A protein surface crowded with arginines and carboxylates poses an awkward problem: a binder must displace water from charged groups while fitting around the exposed backbone between them. The site here, formed mostly by loops of a pentapeptide repeat-containing protein from Gammaproteobacteria, was such a surface, and the binder was an antibody Fv. All structures and binding outcomes were computed, and none was measured.

Target sequence: MSLRFPDDPLYQLIRDEKIKEFNQQRESVDSIDFHECDFRGLDLRGLNADGINFDGCYFRATDLRGIDFSKASLDGASLASAQISGCFFPKNINALEVYVSVEKGIRMRGR

Starting Fv: VH: EVQLVQSGAEVKKPGASVKVSCKASGYTFTYSLMYWVRQAPGQGLEWIGEIAPKRGIKNFNEKFKSRATLTVDTSTSTAYLELSSLRSEDTAVYYCARYGPDVYWGQGTLVTVSS VL: DIQMTQSPSSLSASVGDRVTITCKASQNVYSALAWFQQKPGKAPKGLIYSASSLESGVPSRFSGSGSGTDFTLTISSLQPEDFATYYCQQSEYSTITFGQGTKVEIK

Predicted starting complex, target first:
């Protein structure tokens, strides 16, 4: 994987599962680019995903329940065995792409 | 420093079960996937499965899914692999490993299954 | 399941030699490819993650390259402590799989 573990303080808050702190601190930045970052195995429930670039991210075995990704990007992200009930996904990602990614780990194609 | 310390060697008869423990220290146990891998004598590495400790989300190699159980005890930072219905071909060294950019392995637990 | 095929299965080389080990995936694994070293009687040790990134503390004589289905581990100048078996591993898909291993023997 070309997966990243950047030294970005915002990314590190998510790695530490400090989701409320992340949601507060992100308000002071214009854009958040987490492309190709590794999030596997984390509990991300409650994350504010608006405007975040998650392209190519790896969410293997991640708890994503209830997250609204409709204003994020997820092109090429992998959801292998992630928990996704209650998520909204960006309009450019077909529901079958989501299903197959959860079941097989295949990266989602955006249109 | 990250350390994974596994339980001692086991000798079992066919049809029995074994439970291998893996006690973690030196990192926040709930923030990393724990892998389980085995290696039969003279053979390569075989992935058994993984567990995300905080939520208990699991993935298994289909070969083991019906016989393997992965659990954790977060209060003791310990992961467990239980393998049931043992056969002679299950004789192997069993490893736990913590996922990350730097992967850390336990020392291994030899499980011998013999009549 | 994704099969990972390593070549060669074993090799003998002298100290100072450049050693190349290949790993071929049966399907596209992008860059979700790791390399591990295992010495006799020891647990495996991580070398390379994400196809080409060195783990902390790994000597710079080790390098990884490739993407998709074809990957290479290179040891630029073999040292006596590099006697070991090397495994590739893919983690792109739900089932993680290893190559069968390549045993490197020092002449």
């Amino acid at each position: 994987m070309s997966l990243r573990f950047p030294d970005d303080p915002l990314y590190q808050l998510i790695r530490d599962e400090k989701i409320k702190e992340f949601n507060q601190q992100r308000e002071s930045v214009d854009s958040i680019d987490f492309h190709e970052c590794d999030f596997r195995g984390l509990d991300l429930r409650g994350l504010n995903a608006d405007g975040i670039n998650f392209d190519g991210c790896y969410f293997r075995a991640t708890d994503l329940r209830g997250i609204d990704f409709s204003k994020a990007s997820l092109d090429g992200a992998s959801l292998a065995s992630a928990q996704i009930s209650g998520c909204f996904f960006p309009k450019n990602i077909n529901a079958l792409e989501v299903y197959v990614s959860v079941e097989k780990g295949i990266r989602m194609r955006g249109r | 420093e990250v350390q994974l310390v596994q339980s001692g060697a086991e000798v079992k008869k066919p049809g029995a079960s074994v439970k291998v423990s893996c006690k973690a220290s030196g990192y926040t146990f709930t923030y990393s996937l724990m892998y389980w891998v085995r290696q039969a004598p003279g053979q390569g590495l075989e992935w058994i499965g993984e567990i995300a400790p905080k939520r208990g989300i699991k993935n298994f190699n289909e070969k083991f899914k019906s016989r393997a159980t992965l659990t954790v005890d977060t209060s003791t930072s310990t992961a467990y692999l239980e393998l049931s219905s043992l056969r002679s071909e299950d004789t192997a060294v069993y490893y736990c490993a913590r996922y990350g950019p730097d992967v850390y392995w336990g020392q291994g637990t030899l499980v011998t299954v013999s009549s | 399941d994704i099969q990972m095929t390593q070549s060669p299965s074993s090799l003998s080389a002298s100290v100072g030699d450049r050693v190349t080990i290949t790993c071929k995936a049966s399907q596209n694994v992008y860059s979700a490819l790791a390399w591990f070293q295992q010495k006799p009687g020891k647990a495996p040790k991580g070398l390379i993650y994400s196809a080409s990134s060195l783990e902390s503390g790994v000597p710079s004589r080790f390098s990884g390259s490739g993407s998709g289905t074809d990957f290479t581990l290179t040891i630029s100048s073999l040292q006596p402590e590099d006697f070991a078996t090397y495994y590739c591993q893919q983690s792109e898909y739900s089932t993680i799989t290893f190559g069968q291993g390549t045993k490197v023997e020092i002449k």

Antibody residues carry H: or L: for the heavy or light chain and are numbered sequentially along each. Residues without a prefix belong to the target.

The first variant combined H:Tyr31Trp and H:Ile57Met. The tyrosine had rested against Asp16 and Glu17, hydrogen bonding to the Asp16 backbone, while the isoleucine had lain across Ala61, Asp63 and Gln83. For this pair, the model expected binding to fall sharply. The complex could not be placed reliably, so neither mutation could be singled out, and the starting Fv remained the working design.

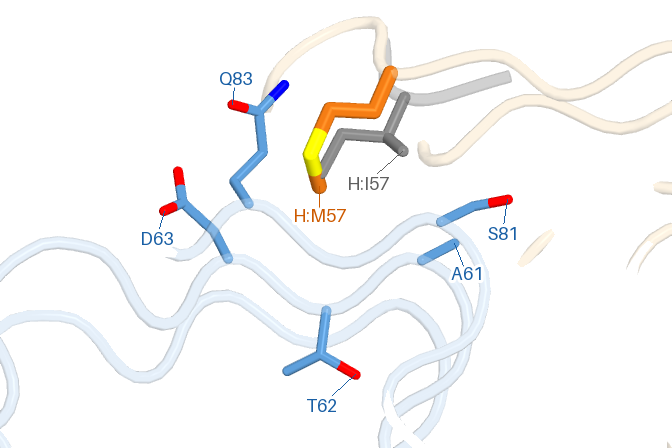
H:Ile57Met near Ala61, Asp63 and Gln83, with the old side chain gray, the new one orange and target residues blue. The close-ups each come from a single predicted structure, whose polar contacts are dashed; the text counts only contacts that most of the models share.

H:Tyr31Val shrank the same CDR-H1 tyrosine beside Asp16 and Glu17. Once it was made, the predicted interaction was strengthened, and this became the working design. Valine kept only the Glu17 contact. Lost contacts hardly explain a gain, though a compact side chain may have let the loop settle more easily.

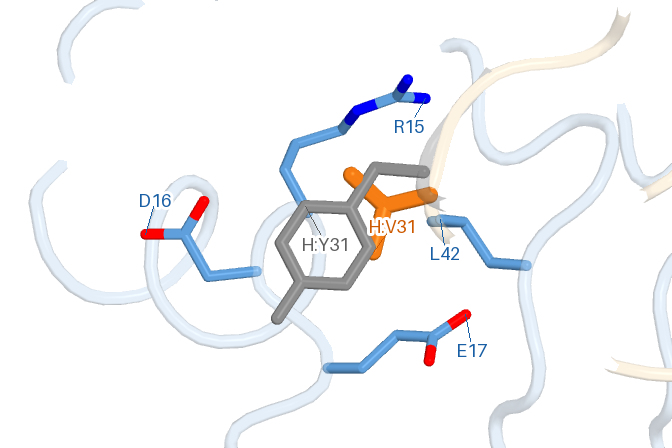
H:Tyr31Val beside Arg15, Asp16, Glu17 and Leu42.

H:Tyr99Ser removed a CDR-H3 ring that touched Phe5 and hydrogen bonded to Asp38 and Arg40. With serine in place, the binder was predicted to match the working design, and tyrosine stayed. Serine only grazed Arg40, but new contacts elsewhere, including a backbone hydrogen bond from H:Val31 to Arg15, may have compensated.

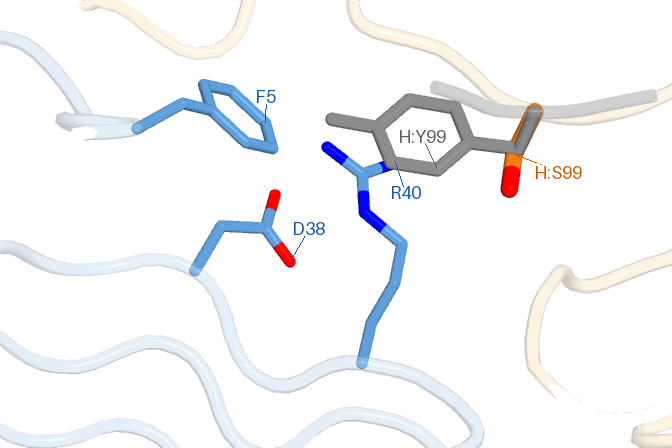
H:Tyr99Ser with Phe5, Asp38 and Arg40.

H:Tyr35Trp replaced another hydrogen-bond partner of Arg40. The model expected binding to hold, and the mutation was not adopted. Tryptophan made no lasting target contact, suggesting that this hydrogen bond was dispensable in that setting.

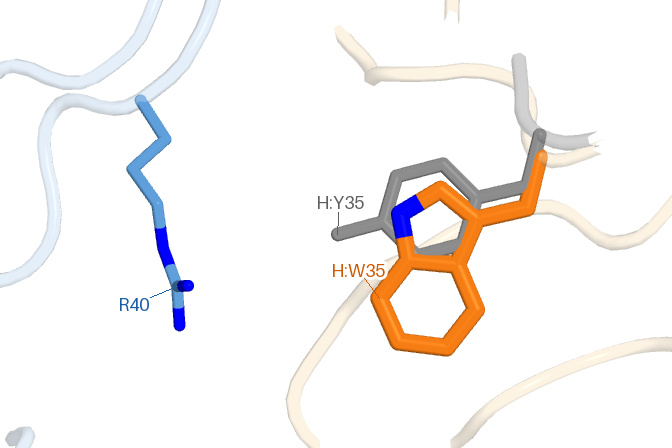
H:Tyr35Trp near Arg40.

L:Ser94Thr added a methyl group to a CDR-L3 residue whose backbone bonded to Arg60. After this change, the computed interaction was preserved. Threonine kept that bond and added others to the backbone of Glu103 and Lys104, but these brought no evident advantage, and serine remained.

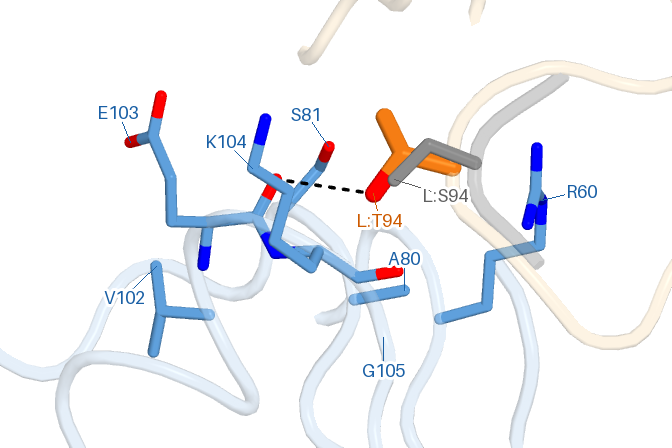
L:Ser94Thr with Arg60, Glu103 and Lys104.

H:Val31Tyr, restoring the ring in place of the valine against Glu17, was paired with L:Tyr30Asn, removing a ring that touched Met1 and Arg107. With both in place, the binder was predicted to underperform the working design, and the pair was dropped. Tyrosine regained its Asp16 bond, while asparagine scarcely reached either former neighbor. The result fitted the earlier preference for valine, although it did not separate the two mutations.

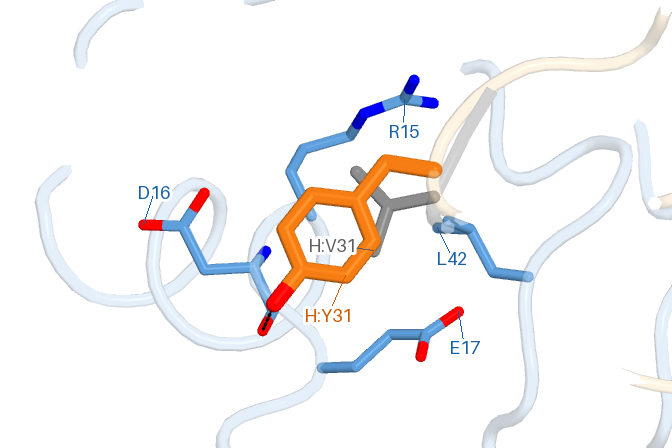
H:Val31Tyr beside Asp16, Glu17 and Leu42.

H:Asn59Gln lengthened an amide that hydrogen bonded to Ser81. Here the model expected binding to hold, and asparagine was retained. Glutamine made the same bond, so the position apparently tolerated either length.

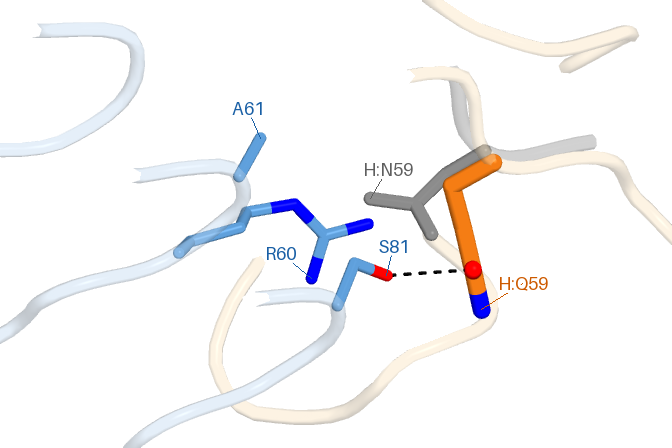
H:Asn59Gln near Arg60, Ala61 and Ser81.

H:Gly100Pro changed a CDR-H3 glycine that only brushed Phe5, and came with L:Tyr30Asn, again removing the ring against Met1 and Arg107. Once both were made, the predicted interaction was strengthened, and both entered the working design. Proline nestled against Phe5 and Arg40, while asparagine kept just a glancing contact with Arg107. Proline offers nonpolar surface and restricts the backbone, either of which could have helped, but this variant alone could not assign the credit.

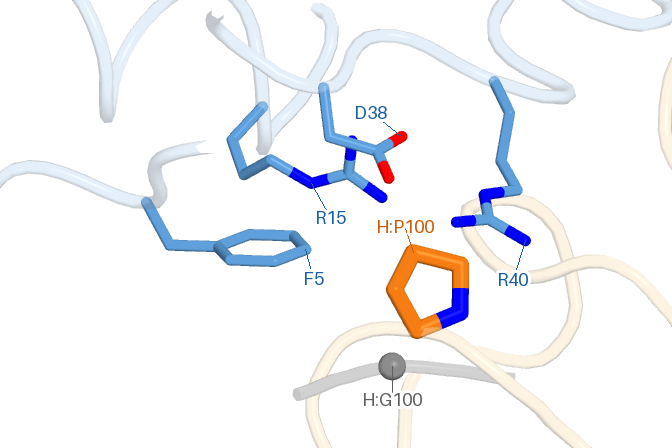
H:Gly100Pro with Phe5, Asp38 and Arg40.

L:Ser91Asp introduced a charge where serine had bonded to Tyr58 through its backbone. With aspartate in place, the binder was predicted to outbind the working design, and the mutation was carried forward. The backbone bond survived, and the carboxylate formed a salt bridge with Arg40. The gain probably came from giving that arginine a countercharge without disturbing the existing bond.

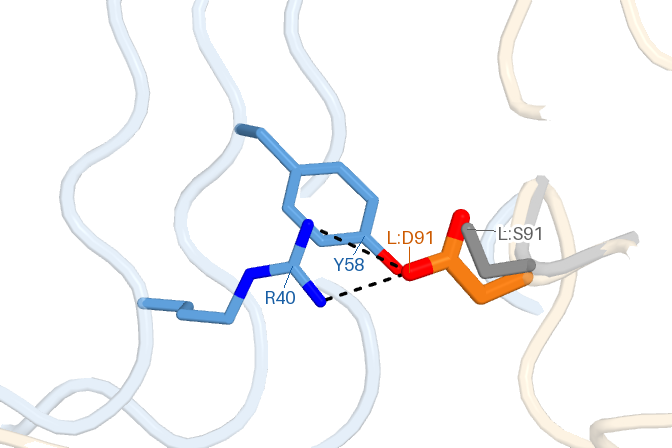
L:Ser91Asp with Arg40 and Tyr58.

H:Arg55Phe replaced a CDR-H2 arginine that touched Asp43 and formed a salt bridge with Asp63, but also lay near the like charges of Arg45 and Arg65. The model expected binding to fall, so arginine stayed. Phenylalanine contacted Leu42, Asp43 and Asp63 without offering the carboxylates a charged partner. The salt bridge was probably worth more than relief from repulsion.

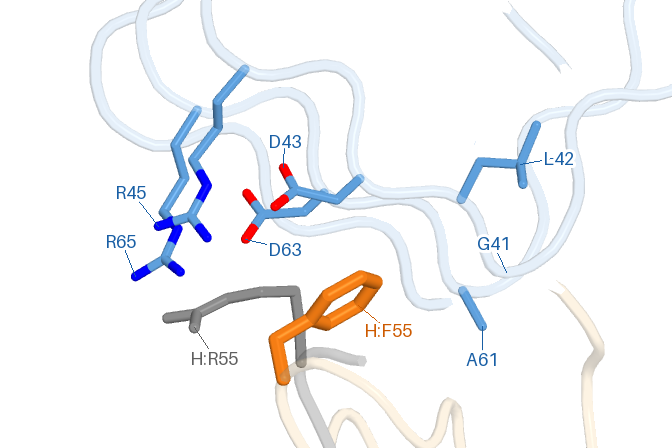
H:Arg55Phe among Asp43, Arg45, Asp63 and Arg65.

H:Ile57Tyr enlarged the residue that now lay across Ala61, Thr62, Asp63 and Gln83. Once it was made, the computed interaction was undermined, and the variant was set aside. Tyrosine kept Ala61 and reached Ser81 but lost the rest, suggesting that the branched isoleucine fitted this patch more closely.

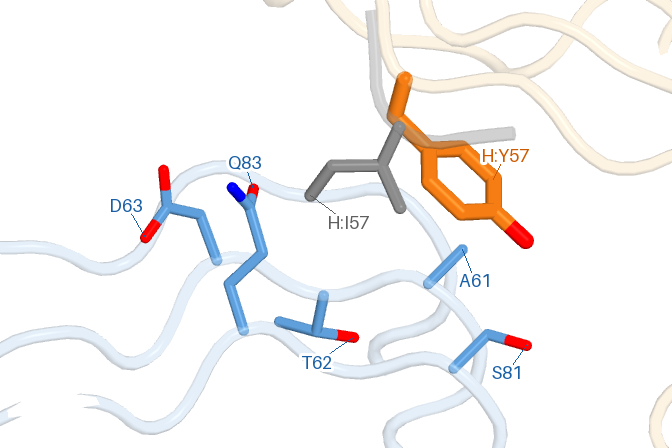
H:Ile57Tyr with Ala61, Thr62, Asp63, Ser81 and Gln83.

H:Thr30Pro and H:Leu33Tyr altered CDR-H1 together. The threonine had skimmed Glu17 and Gly41, and the leucine had sat against Arg40 and Gly41. With these in place, the binder was predicted to underperform the working design badly, and neither was kept. Proline made no stable contact, while tyrosine extended to Ala61 and hydrogen bonded to Arg60. H:Val31 and H:Tyr35 lost their hydrogen bonds to the target, hinting that one or both mutations had shifted the loop.

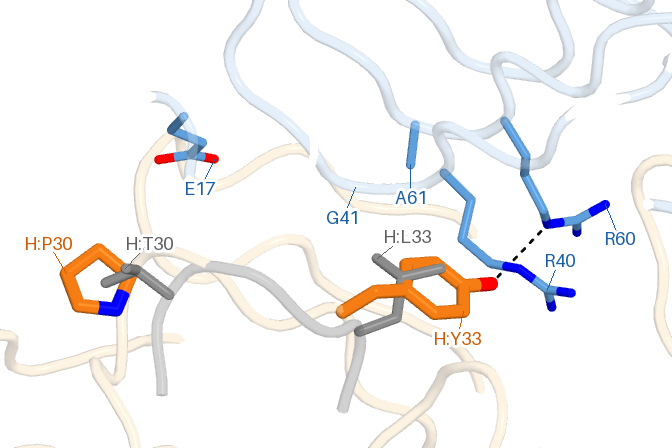
H:Leu33Tyr and H:Thr30Pro with Glu17, Arg40, Gly41, Arg60 and Ala61.

H:Asn59Arg, at the amide touching Ser81, came with L:Tyr93Phe, at a residue that touched Ile106 and bonded to Arg60 through its backbone. For this pair, the model expected binding to fall steeply, and both were discarded. Phenylalanine kept the backbone bond but lost Ile106, and the new arginine stood close to Arg60. Repulsion was a plausible cause, though the lost tyrosine hydroxyl could also have mattered.

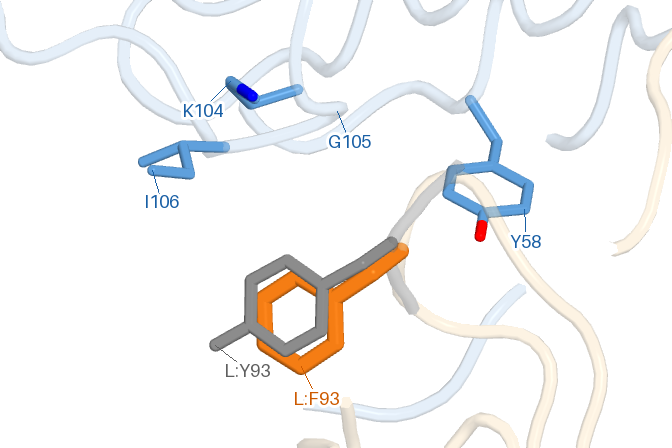
L:Tyr93Phe near Tyr58, Lys104 and Ile106.

L:Ser94Asp changed a serine that by now bonded to Arg60 and to the backbone of Glu103, Lys104 and Gly105. After the mutation, the predicted interaction was preserved, and serine stayed. Aspartate lost the side-chain hydrogen bonds but kept its backbone bonds to Arg60 and Lys104, which may have been the more important ones.

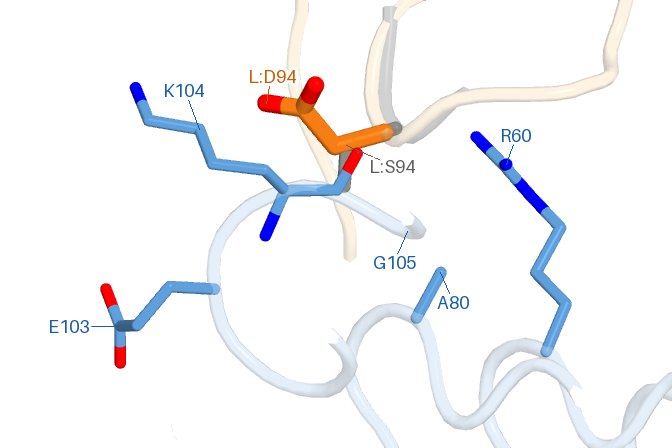
L:Ser94Asp with Arg60, Glu103, Lys104 and Gly105.

H:Leu33Phe, on its own, replaced the leucine against Arg40 and Gly41. With it in place, the binder was predicted to fall far short of the working design, and leucine was retained. The ring added contacts with Arg60 and Ala61, but H:Ile57 lost Thr62 and H:Asn59 lost Ser81. As with tyrosine here, an aromatic ring was probably too bulky for the surrounding residues to stay seated.

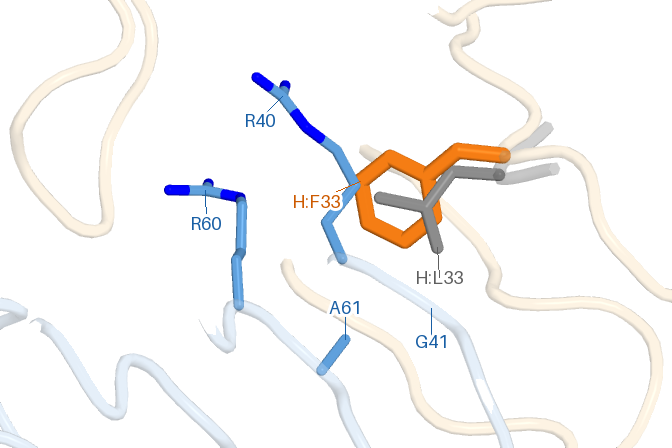
H:Leu33Phe with Arg40, Gly41, Arg60 and Ala61.

H:Tyr35Phe and L:Ser94Ala removed the hydroxyls that bonded, respectively, to Arg40 and to the backbone from Glu103 to Gly105. The model expected binding to fall sharply, and the pair was rejected. Phenylalanine had no lasting target contact, while alanine kept its backbone bonds and still touched Lys104. Each position had tolerated losing those side-chain bonds before, so the contacts did not readily explain the drop, although the combined loss may have mattered.

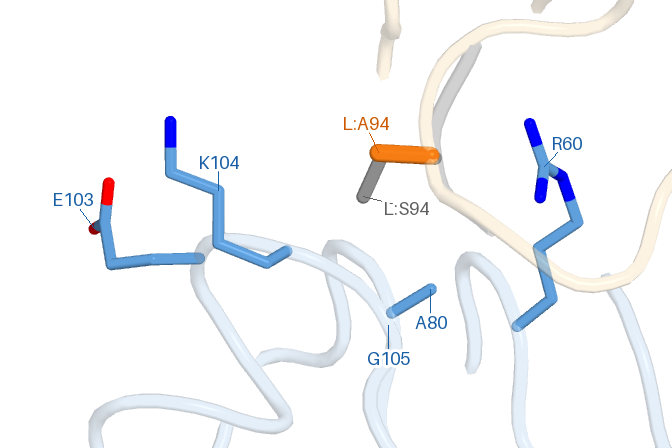
L:Ser94Ala with Arg60, Glu103, Lys104 and Gly105.

H:Pro100Gly took away the proline against Phe5 and Arg40 while leaving L:Asn30 in place. Once it was made, the computed interaction was undermined, so proline stayed. Glycine again made only marginal contact with Phe5. This isolated a benefit from proline, presumably through packing, loop rigidity or both.

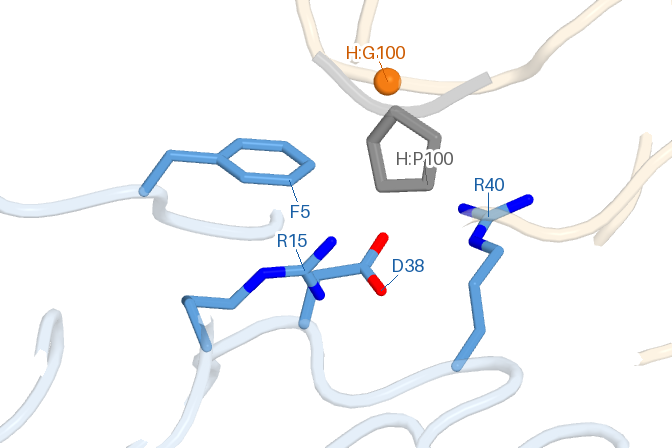
H:Pro100Gly with Phe5, Asp38 and Arg40.

H:Glu50Gly deleted a side chain that lay against Arg60 and formed a salt bridge with it. With glycine in place, the binder was predicted to underperform the working design by a wide margin, and glutamate was kept. Glycine made no steady contact, and H:Tyr35 and H:Tyr99 both lost Arg40. The glutamate probably supported its neighbors as well as balancing the charge of Arg60.

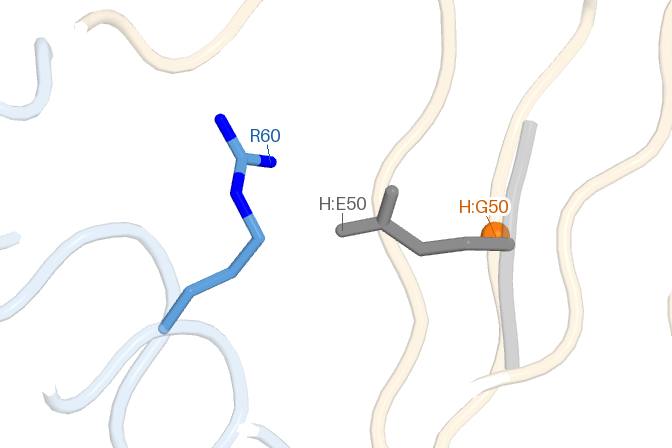
H:Glu50Gly near Arg60.

The best design overall carried H:Tyr31Val, H:Gly100Pro, L:Tyr30Asn and L:Ser91Asp. It had a confidently modelled interface and was predicted to bind far better than the starting Fv.

Final Fv: VH: EVQLVQSGAEVKKPGASVKVSCKASGYTFTVSLMYWVRQAPGQGLEWIGEIAPKRGIKNFNEKFKSRATLTVDTSTSTAYLELSSLRSEDTAVYYCARYPPDVYWGQGTLVTVSS VL: DIQMTQSPSSLSASVGDRVTITCKASQNVNSALAWFQQKPGKAPKGLIYSASSLESGVPSRFSGSGSGTDFTLTISSLQPEDFATYYCQQDEYSTITFGQGTKVEIK

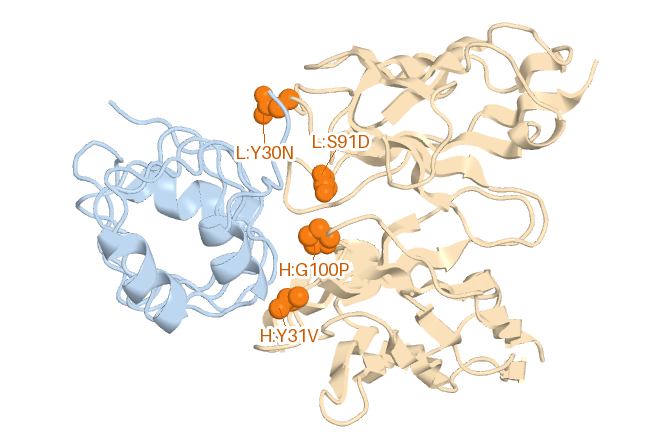
The final complex, with the target pale blue, the binder pale orange and side chains that differ from the start as orange spheres.

For this target, the predictions favored well-placed countercharges: H:Glu50 for Arg60, L:Asp91 for Arg40 and H:Arg55 for Asp63. Around these, they favored compact nonpolar side chains, namely H:Val31 beside Glu17, H:Leu33 against Arg40 and Gly41, H:Ile57 across Ala61 and Thr62, and H:Pro100 against Phe5. CDR-L3 supplied backbone hydrogen bonds throughout, and L:Ser94 tolerated other small polar residues, much as H:Asn59 tolerated a longer amide. L:Asn30 was never shown to help on its own.

The predictions argued against aromatic rings at heavy-chain positions 31, 33, 55 and 57, and against removing the countercharge to Arg60. Less certainly, because the mutations came in pairs, they also disfavored adding a positive charge beside Arg60 or stripping the hydroxyls from H:Tyr35 and L:Ser94 together.